The target is a CENP-V/GFA domain-containing protein from Hypocreales.

Target sequence: MPLTGHCLCKAVTYTAAVDAPIITGYDHCDDCQRQSGSTYSLVAVVPKASLTINGPIKKWTGTAASGNAVHRLFCSECGSPIAHDPDGAPEIIALKAGTLDTEIKKTLKPDTEIWTAGKLPFCQEKLANAFEFMP

Starting nanobody, numbered sequentially along its chain: QLQLVESGGGLVQAGGSLRLSCTASGSTYKEGWFRQGPGKEREFVASILVFDGTTYYADSVKGRFTISRDNAKNTLYLQMNSLKSEDTAVYYCAAKGIFDYESRDYHWGKGTRVTVSS

The predicted pose of the binder on its target:
């Protein structure tokens, strides 16, 4: 079954032609906190080739610590963050999993957290695989 | 920490075969082999996407080398057939971790030497 989702206003929709994410996890980095406006970003990584996005998507391009571009995609109408698309790993893309259809996101089983150096002190949940920065 | 350990290098006659192995200590999304011949820069040989098995080869090795992966053993292989003297090099296992998607650099093994004699 494909993974489907949409932005808050529903003008942006997407489909990933996969049965499940490659991995689901928490990204505690400062950029992900700012992009999501939240305590961390819940990400579902999928093959980029599997993803089709429709609607008024816009991107803002930043630079990762590596020097590679990271394209952060969002709905131009409502601002919902949709994904980040790193040039450093061009075969994959990280969906902001809160935008998945509700019944799909309820089935997610995150097991990994990265950038715990940025983890906010009140976040008490600990996942099975935790990395201070990246693995 | 992602660590890569190669094995299987050695001396082989031209026309012969050799299989290299590499074990990874963590989760990866892309794995590959590079090589560095005497007096040359490190060059791409082959790679595989872990999540769907898609493979890529340098033109100089297509039809002679096969990259594969045993997911249960977390082990990458390079089967090298019809070896030529120009395949003489140190072969390096390389990988990108599953959450290294913001990094530009491969993680590298220490390399294993392959010498093809005529």
């Amino acid at each position: 079954m494909p993974l489907t989702g949409h932005c808050l206003c529903k003008a942006v929709t997407y489909t990933a032609a996969v049965d499940a994410p490659i991995i689901t996890g928490y990204d505690h980095c400062d950029d992900c906190q700012r992009q999501s406006g939240s305590t961390y970003s819940l990400v579902a990584v999928v093959p980029k080739a599997s993803l089709t996005i429709n609607g008024p998507i816009k991107k803002w391009t930043g630079t990762a610590a590596s020097g590679n571009a990271v394209h952060r995609l969002f709905c131009s109408e409502c601002g919902s963050p949709i994904a980040h698309d790193p040039d450093g790993a061009p075969e994959i893309i990280a969906l902001k999993a809160g935008t998945l259809d509700t019944e799909i996101k309820k089935t997610l089983k995150p097991d990994t957290e990265i950038w715990t150096a940025g983890k906010l002190p009140f976040c008490q949940e600990k996942l099975a695989n935790a990395f201070e920065f990246m693995p | 920490q992602l660590q890569l350990v190669e094995s299987g290098g050695g001396l082989v006659q031209a026309g012969g075969s050799l299989r290299l192995s590499c074990t990874a200590s963590g989760s990866t999304y892309k794995e590959g082999w590079f090589r560095q011949g005497p007096g040359k820069e490190r060059e791409f040989v082959a790679s595989i996407l872990v999540f769907d098995g898609t493979t890529y080869y340098a033109d100089s090795v297509k039809g002679r080398f096969t990259i594969s992966r045993d997911n249960a053993k977390n082990t990458l292989y390079l089967q090298m057939n019809s070896l030529k003297s120009e395949d003489t090099a140190v072969y390096y296992c390389a990988a990108k971790g599953i959450f290294d998607y913001e990094s530009r650099d491969y993680h590298w093994g220490k390399g294993t030497r392959v010498t093809v004699s005529s």

All structures and effects on binding described here are computed predictions, not measurements.

What does F99W, in the nanobody's CDR3 loop, do to binding?

Prediction: It is predicted to boost binding, and this becomes the working design. Phe99 rests against the target's Ile23, Val43, Thr112, Ile114 and Pro135. Tryptophan keeps these partners and also reaches Thr24 and Gly25, so the larger ring probably covers this mostly nonpolar patch better.

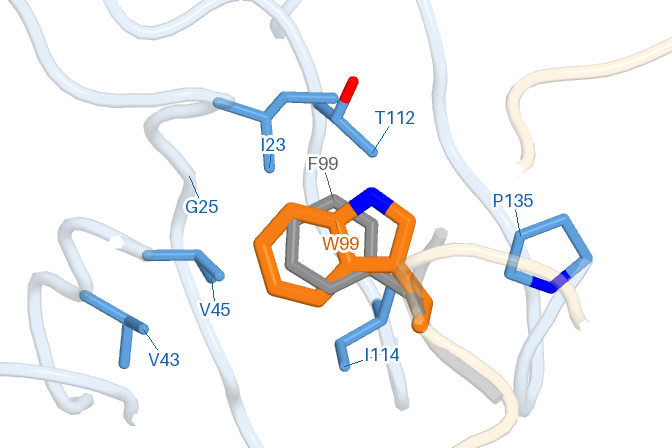
F99W, with the old side chain gray, the new one orange, and target residues including Ile23, Val43 and Ile114 blue. Here and below, any dashes link polar atoms that lie close in one sampled model; the description keeps to bonds found in a majority of the models.

What happens with Y29K in CDR1 and Y101R in CDR3?

Prediction: The design is predicted to bind far worse and is dropped. Tyr29 had hydrogen-bonded to target Glu91, and Tyr101 to target His84, while both rings lay against nonpolar residues. The mutant cannot be placed reliably on the target. Losing the rings is a plausible cause, but the two effects cannot be separated.

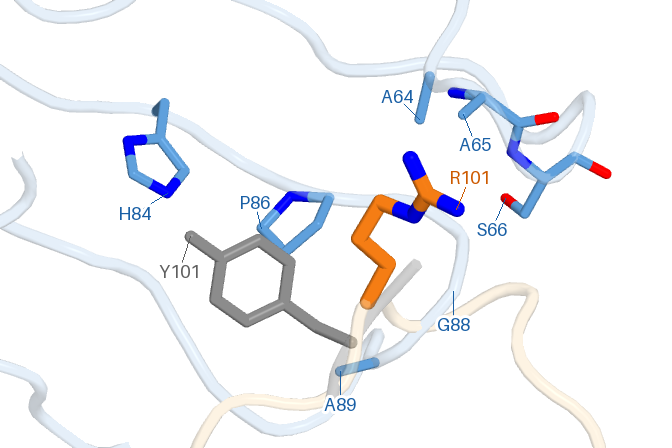
Y101R laid onto the earlier design's pose, with target Ser66, His84 and Pro86.

How does F51Y in CDR2 fare together with I98Q in CDR3?

Prediction: The pair is expected to reduce affinity sharply and is discarded. Phe51 had touched target Ile22, Pro47 and Ile92, and the binder's Ile98 had met target Ile22 and Ile23. No dependable model of the new complex emerges. Both mutations add polar groups, which may suit this hydrophobic surface poorly.

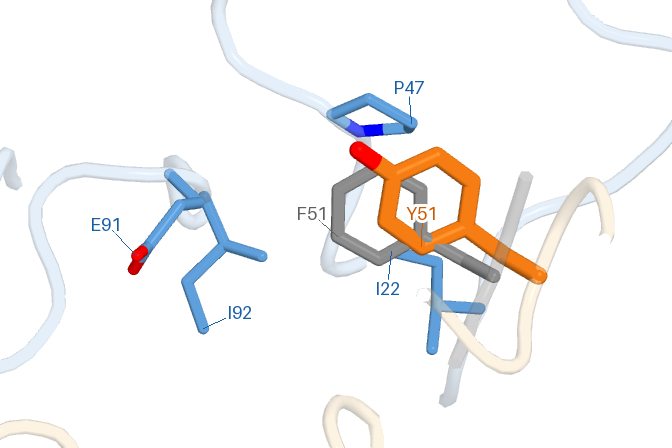
F51Y with target Ile22, Pro47, Glu91 and Ile92.

What if two CDR3 acids are replaced, through D100G and E102Y?

Prediction: This is predicted to strengthen binding, and both mutations are kept. Position 100 only grazes the target before and after. Tyr102 retains the glutamate's contact with target Ala64 and its backbone hydrogen bonds to Ser66 and Asn68. It adds a hydrogen bond to target Asp27 and settles against Cys29, Val70, Trp115 and Met134. A neutral ring with a hydroxyl plausibly suits this partly nonpolar, partly acidic pocket better than a negative charge.

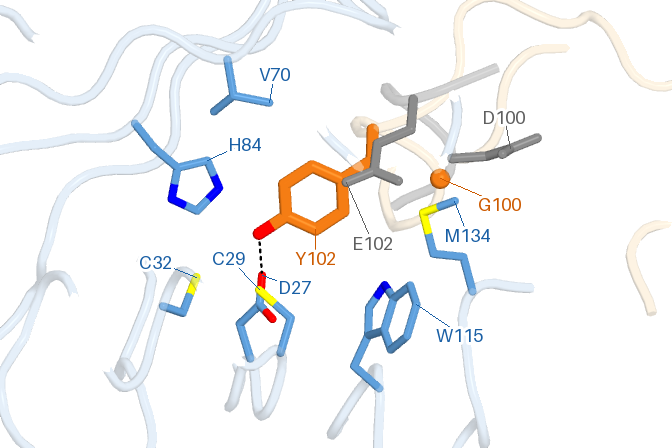
E102Y and D100G with target Asp27, Cys29, Val70 and Trp115.

Does binding change with F51M and R104S?

Prediction: These mutations are predicted to diminish binding, so the working design stands. Met51 still reaches target Ile22 and Pro47 but loses Ile92. Ser104 keeps a hydrogen bond to target Asn68, yet no longer lies against it as arginine did. Either loss of contact could be responsible.

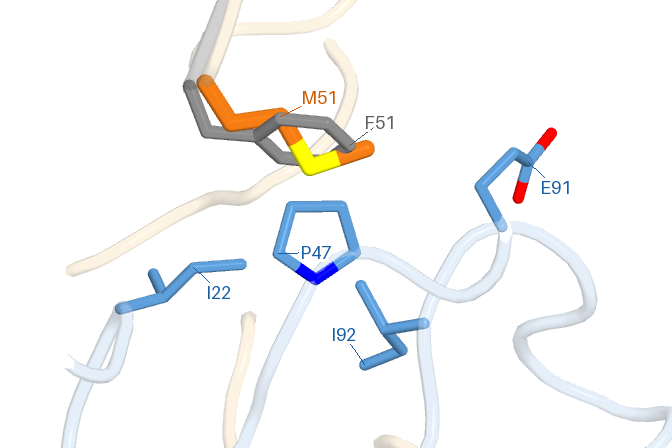
F51M with target Ile22, Pro47 and Ile92.

What comes of combining Y101I with S103Y?

Prediction: The combination is predicted to weaken binding and is set aside. In the working design, Tyr101 hydrogen-bonds to target Asp27 and nestles against His84, Pro86, Ile92 and Ile114. Isoleucine, shorter and lacking a hydroxyl, only brushes target Val70 and Pro86. Position 103 stays peripheral as either residue, so the change at 101 is the likelier cause.

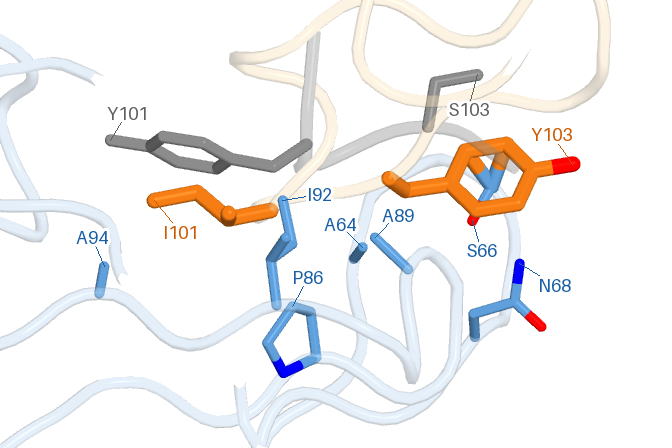
Y101I and S103Y with target Ser66, Asn68, Pro86 and Ile92.

How does F51M behave when paired with G100R?

Prediction: This design is predicted to bind worse and is not kept. Here Met51 holds all of phenylalanine's partners, while Arg100 adds hydrogen bonds to the backbone of target Met134 and Pro135, which glycine scarcely reached. The contacts do not explain the decline.

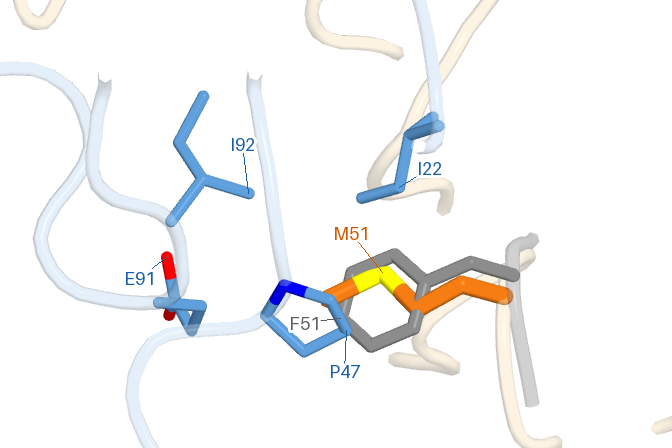
F51M with target Ile22, Pro47, Glu91 and Ile92.

What does Y102G do on its own?

Prediction: It is expected to reduce affinity, so Tyr102 stays. Glycine gives up the hydrogen bond to target Asp27 and vacates the pocket around Val70 and Trp115. Even the backbone hydrogen bonds to target Ser66 and Asn68 disappear, and the binder's Ile98 and Tyr101 lose touch with target Ile92. The tyrosine thus appears both to fill the pocket and to steady the surrounding loop.

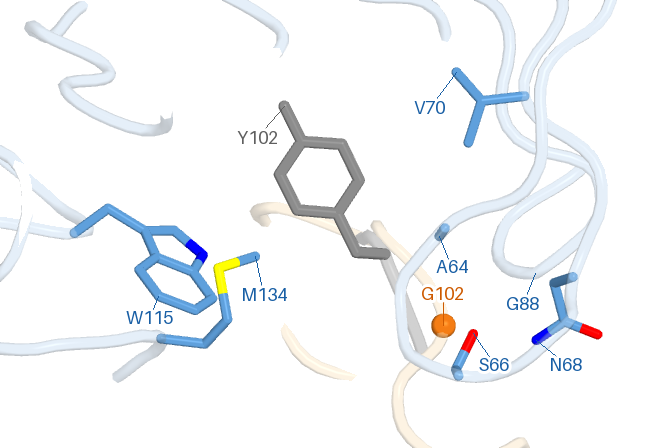
Y102G with target Ser66, Asn68, Val70 and Trp115.

And what about G100V alone?

Prediction: Valine is predicted to diminish binding, and Gly100 is retained. Glycine has only faint contact with target Met134 and Pro135. Valine meets target Ala89 instead, while the binder's Ile98 loses target Ile92. Glycine can adopt backbone angles that are costly for other residues, so its value here may lie in shaping the loop.

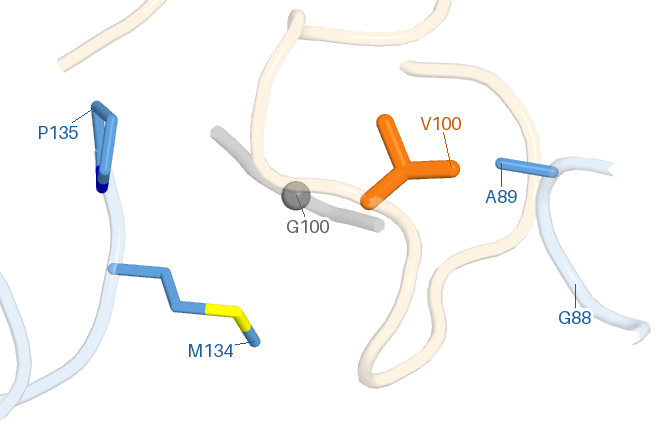
G100V with target Gly88, Ala89, Met134 and Pro135.

What follows from introducing two charges, Y101R and S103D?

Prediction: Binding is predicted to weaken, and neither mutation is adopted. Arg101 forms a salt bridge with target Asp27, but it sits near the positive target Arg72 and lacks the tyrosine's ring contacts. The binder's Trp99 also loses target Val43, while Asp103 remains as marginal as serine was. The salt bridge apparently cannot make up for what is lost.

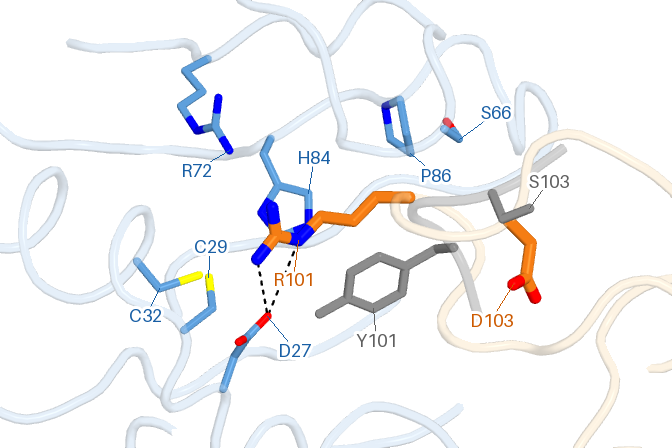
Y101R and S103D with target Asp27, Arg72, His84 and Pro86.

How does the nanobody respond to F51S with Y102G?

Prediction: It is predicted to bind far worse, and the working design is unchanged. The mutations remove one ring from target Ile22, Pro47 and Ile92 and another from the pocket beside target Asp27, leaving no trustworthy binding arrangement. Since Y102G alone was milder, losing Phe51 probably adds to the damage.

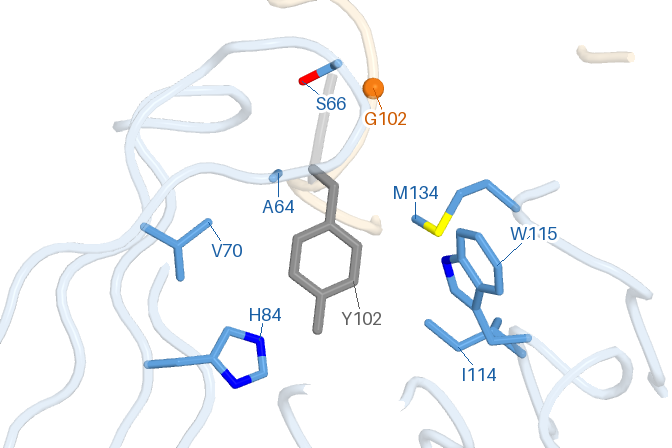
Y102G with target Ala64, Val70, Trp115 and Met134.

What is the effect of G97S and R104K, both in CDR3?

Prediction: They are expected to enhance affinity, and both join the working design. Gly97 had no lasting contact, whereas serine touches Pro135 at the end of the target chain. Lys104 gives up arginine's hydrogen bond to target Asn68 but lies along Asp87 as well as Asn68 and Gly88. Either new contact could contribute.

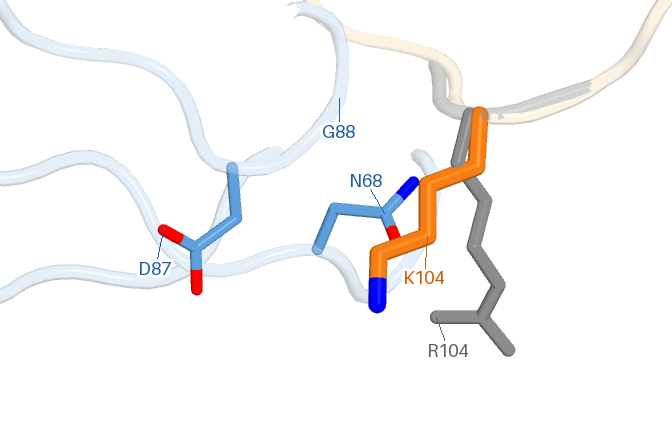
R104K with target Asn68, Asp87 and Gly88.

Where do F51Y and S103R lead?

Prediction: They are predicted to diminish binding and are left behind. Tyr51 keeps phenylalanine's contacts and adds a hydrogen bond to the backbone of target Glu91, while Arg103 reaches target Met134, which serine did not. The only visible loss is between the binder's Tyr101 and target Ile114, so the contacts offer little explanation. A new hydrogen bond need not pay off, because its partners must first shed water.

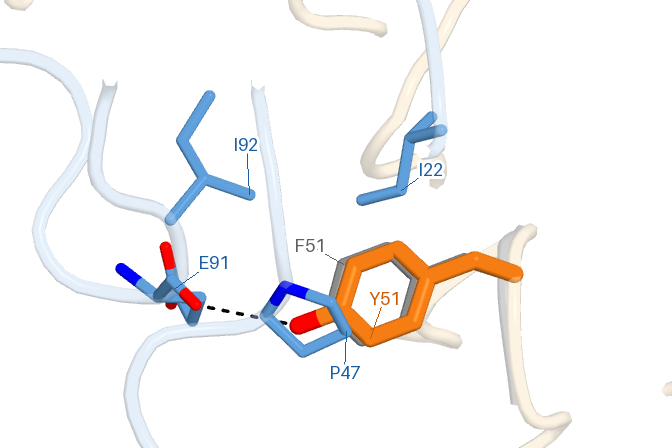
F51Y with target Ile22, Pro47, Glu91 and Ile92.

What happens when S97T accompanies W99M?

Prediction: The pair is predicted to boost binding and is carried forward. Thr97 keeps serine's contact with target Pro135 and adds a hydrogen bond to its backbone. Met99 covers the tryptophan's patch except for target Thr24. The binder's Ile98 and Tyr101 now reach target Val45, and Tyr101 gains a hydrogen bond to target His84 while losing Ile92. Flexible methionine may let the loop settle more closely, though the threonine could equally account for the gain.

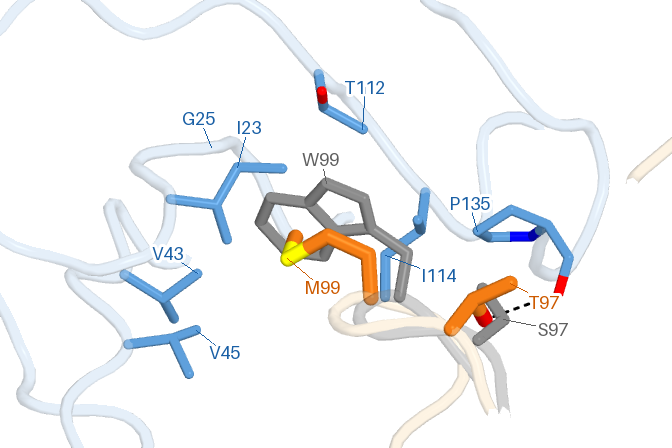
W99M and S97T with target Ile23, Val43, Val45 and Pro135.

What if two rings are exchanged for others, through Y29F and Y101H?

Prediction: This is predicted to weaken binding greatly, so both tyrosines stay. Phe29 still lies against target Ala89, Glu91 and Ile92 but has no hydroxyl to bond with Glu91. His101 keeps the hydrogen bond to target His84, yet loses the one to Asp27 along with contact with Val45 and Ile114. The binder's Met99 also slips from target Gly25 and Val43. One or both hydroxyls probably matter, as may the longer reach of Tyr101.

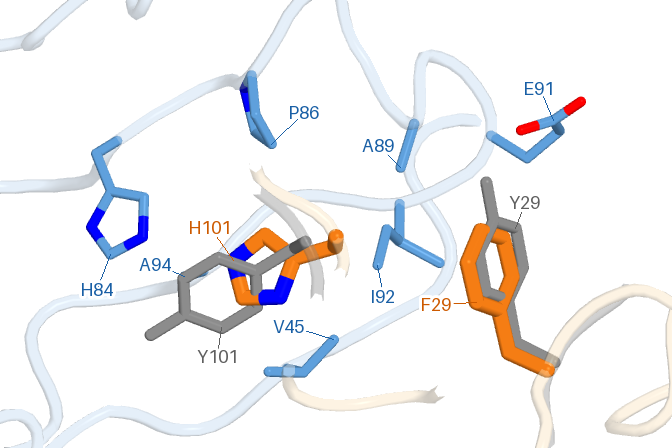
Y101H and Y29F with target Val45, His84, Pro86 and Glu91.

How do Y102E and K104R, which restore two starting residues, affect binding?

Prediction: They are expected to reduce affinity substantially and are rejected. Glu102 makes a salt bridge with target Arg72, but it places a negative charge near Asp27 and loses the tyrosine's contacts with Cys29, Val70 and Trp115. Arg104 regains its hydrogen bond to target Asn68 while leaving Asp87 and Gly88. Repulsion and an underfilled pocket at 102 would fit the earlier results, although position 104 may share the blame.

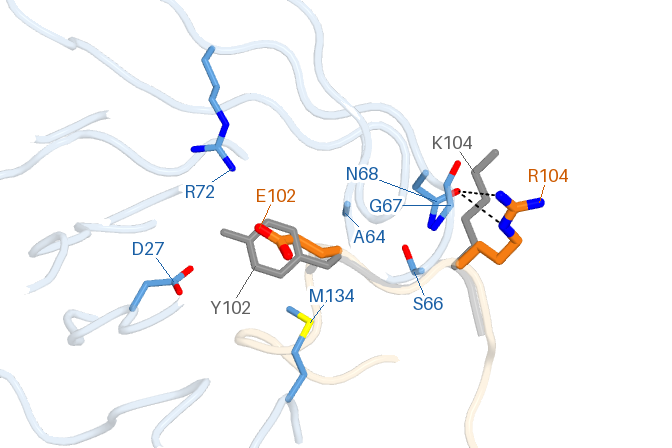
Y102E and K104R with target Asp27, Asn68 and Arg72.

What do Y29R and Y102H do together?

Prediction: The design is predicted to bind much worse and is not taken up. Arg29 forms a salt bridge with target Glu91 but loses Ile92, and the binder's Lys30 loses its own bridge to Glu91, so one ion pair merely replaces another. His102 stays against target Ala64, Val70 and Met134 but no longer engages Asp27, Cys29 or Trp115. Both positions give up nonpolar contact, and either could drive the decline.

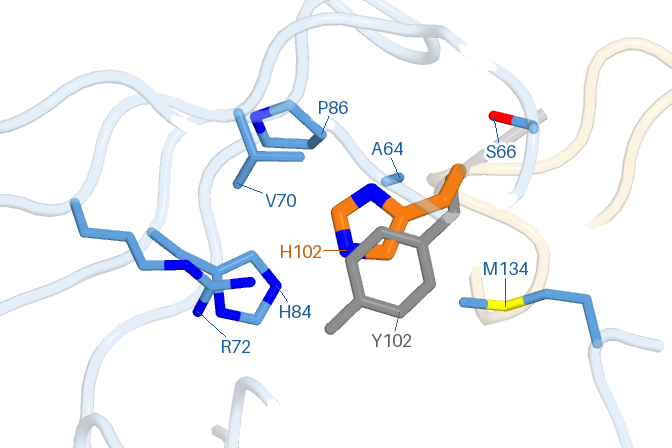
Y102H with target Ala64, Val70, Pro86 and Met134.

The best design overall carries G97T, F99M, D100G, E102Y and R104K relative to the start. It is predicted to bind far better than the starting nanobody, and its interface is modelled with confidence.

Final sequence: QLQLVESGGGLVQAGGSLRLSCTASGSTYKEGWFRQGPGKEREFVASILVFDGTTYYADSVKGRFTISRDNAKNTLYLQMNSLKSEDTAVYYCAAKTIMGYYSKDYHWGKGTRVTVSS

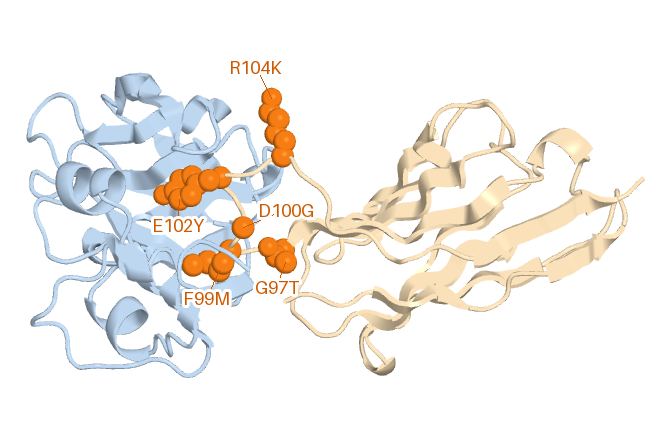
The final complex, with the target pale blue, the binder pale orange, and side chains that differ from the start as orange spheres.

For this target, the predictions favor a CDR3 built around two tyrosines, both hydrogen-bonded to target Asp27. Tyr101 lies against target Val45, His84, Pro86 and Ile114, while Tyr102 fills the pocket lined by target Cys29, Ala64, Val70, Trp115 and Met134. Just before them, the models prefer glycine at 100 and hydrophobic side chains at 98 and 99, which cover the surface around target Ile23 and Val43. Thr97 beside target Pro135 and Lys104 beside target Asp87 complete the loop, though neither was tested alone.

Outside CDR3, the favored design keeps Phe51 on target Ile22, Pro47 and Ile92, and surrounds target Glu91 with the binder's Tyr29, Lys30 and Leu49.

The predictions argue against an acid at 102, valine or arginine at 100, and replacing the rings at 29, 51, 101 or 102 even with similar ones, though most of that evidence comes from paired mutations. Designs that gain a salt bridge while giving up a well-seated tyrosine are consistently predicted to bind worse.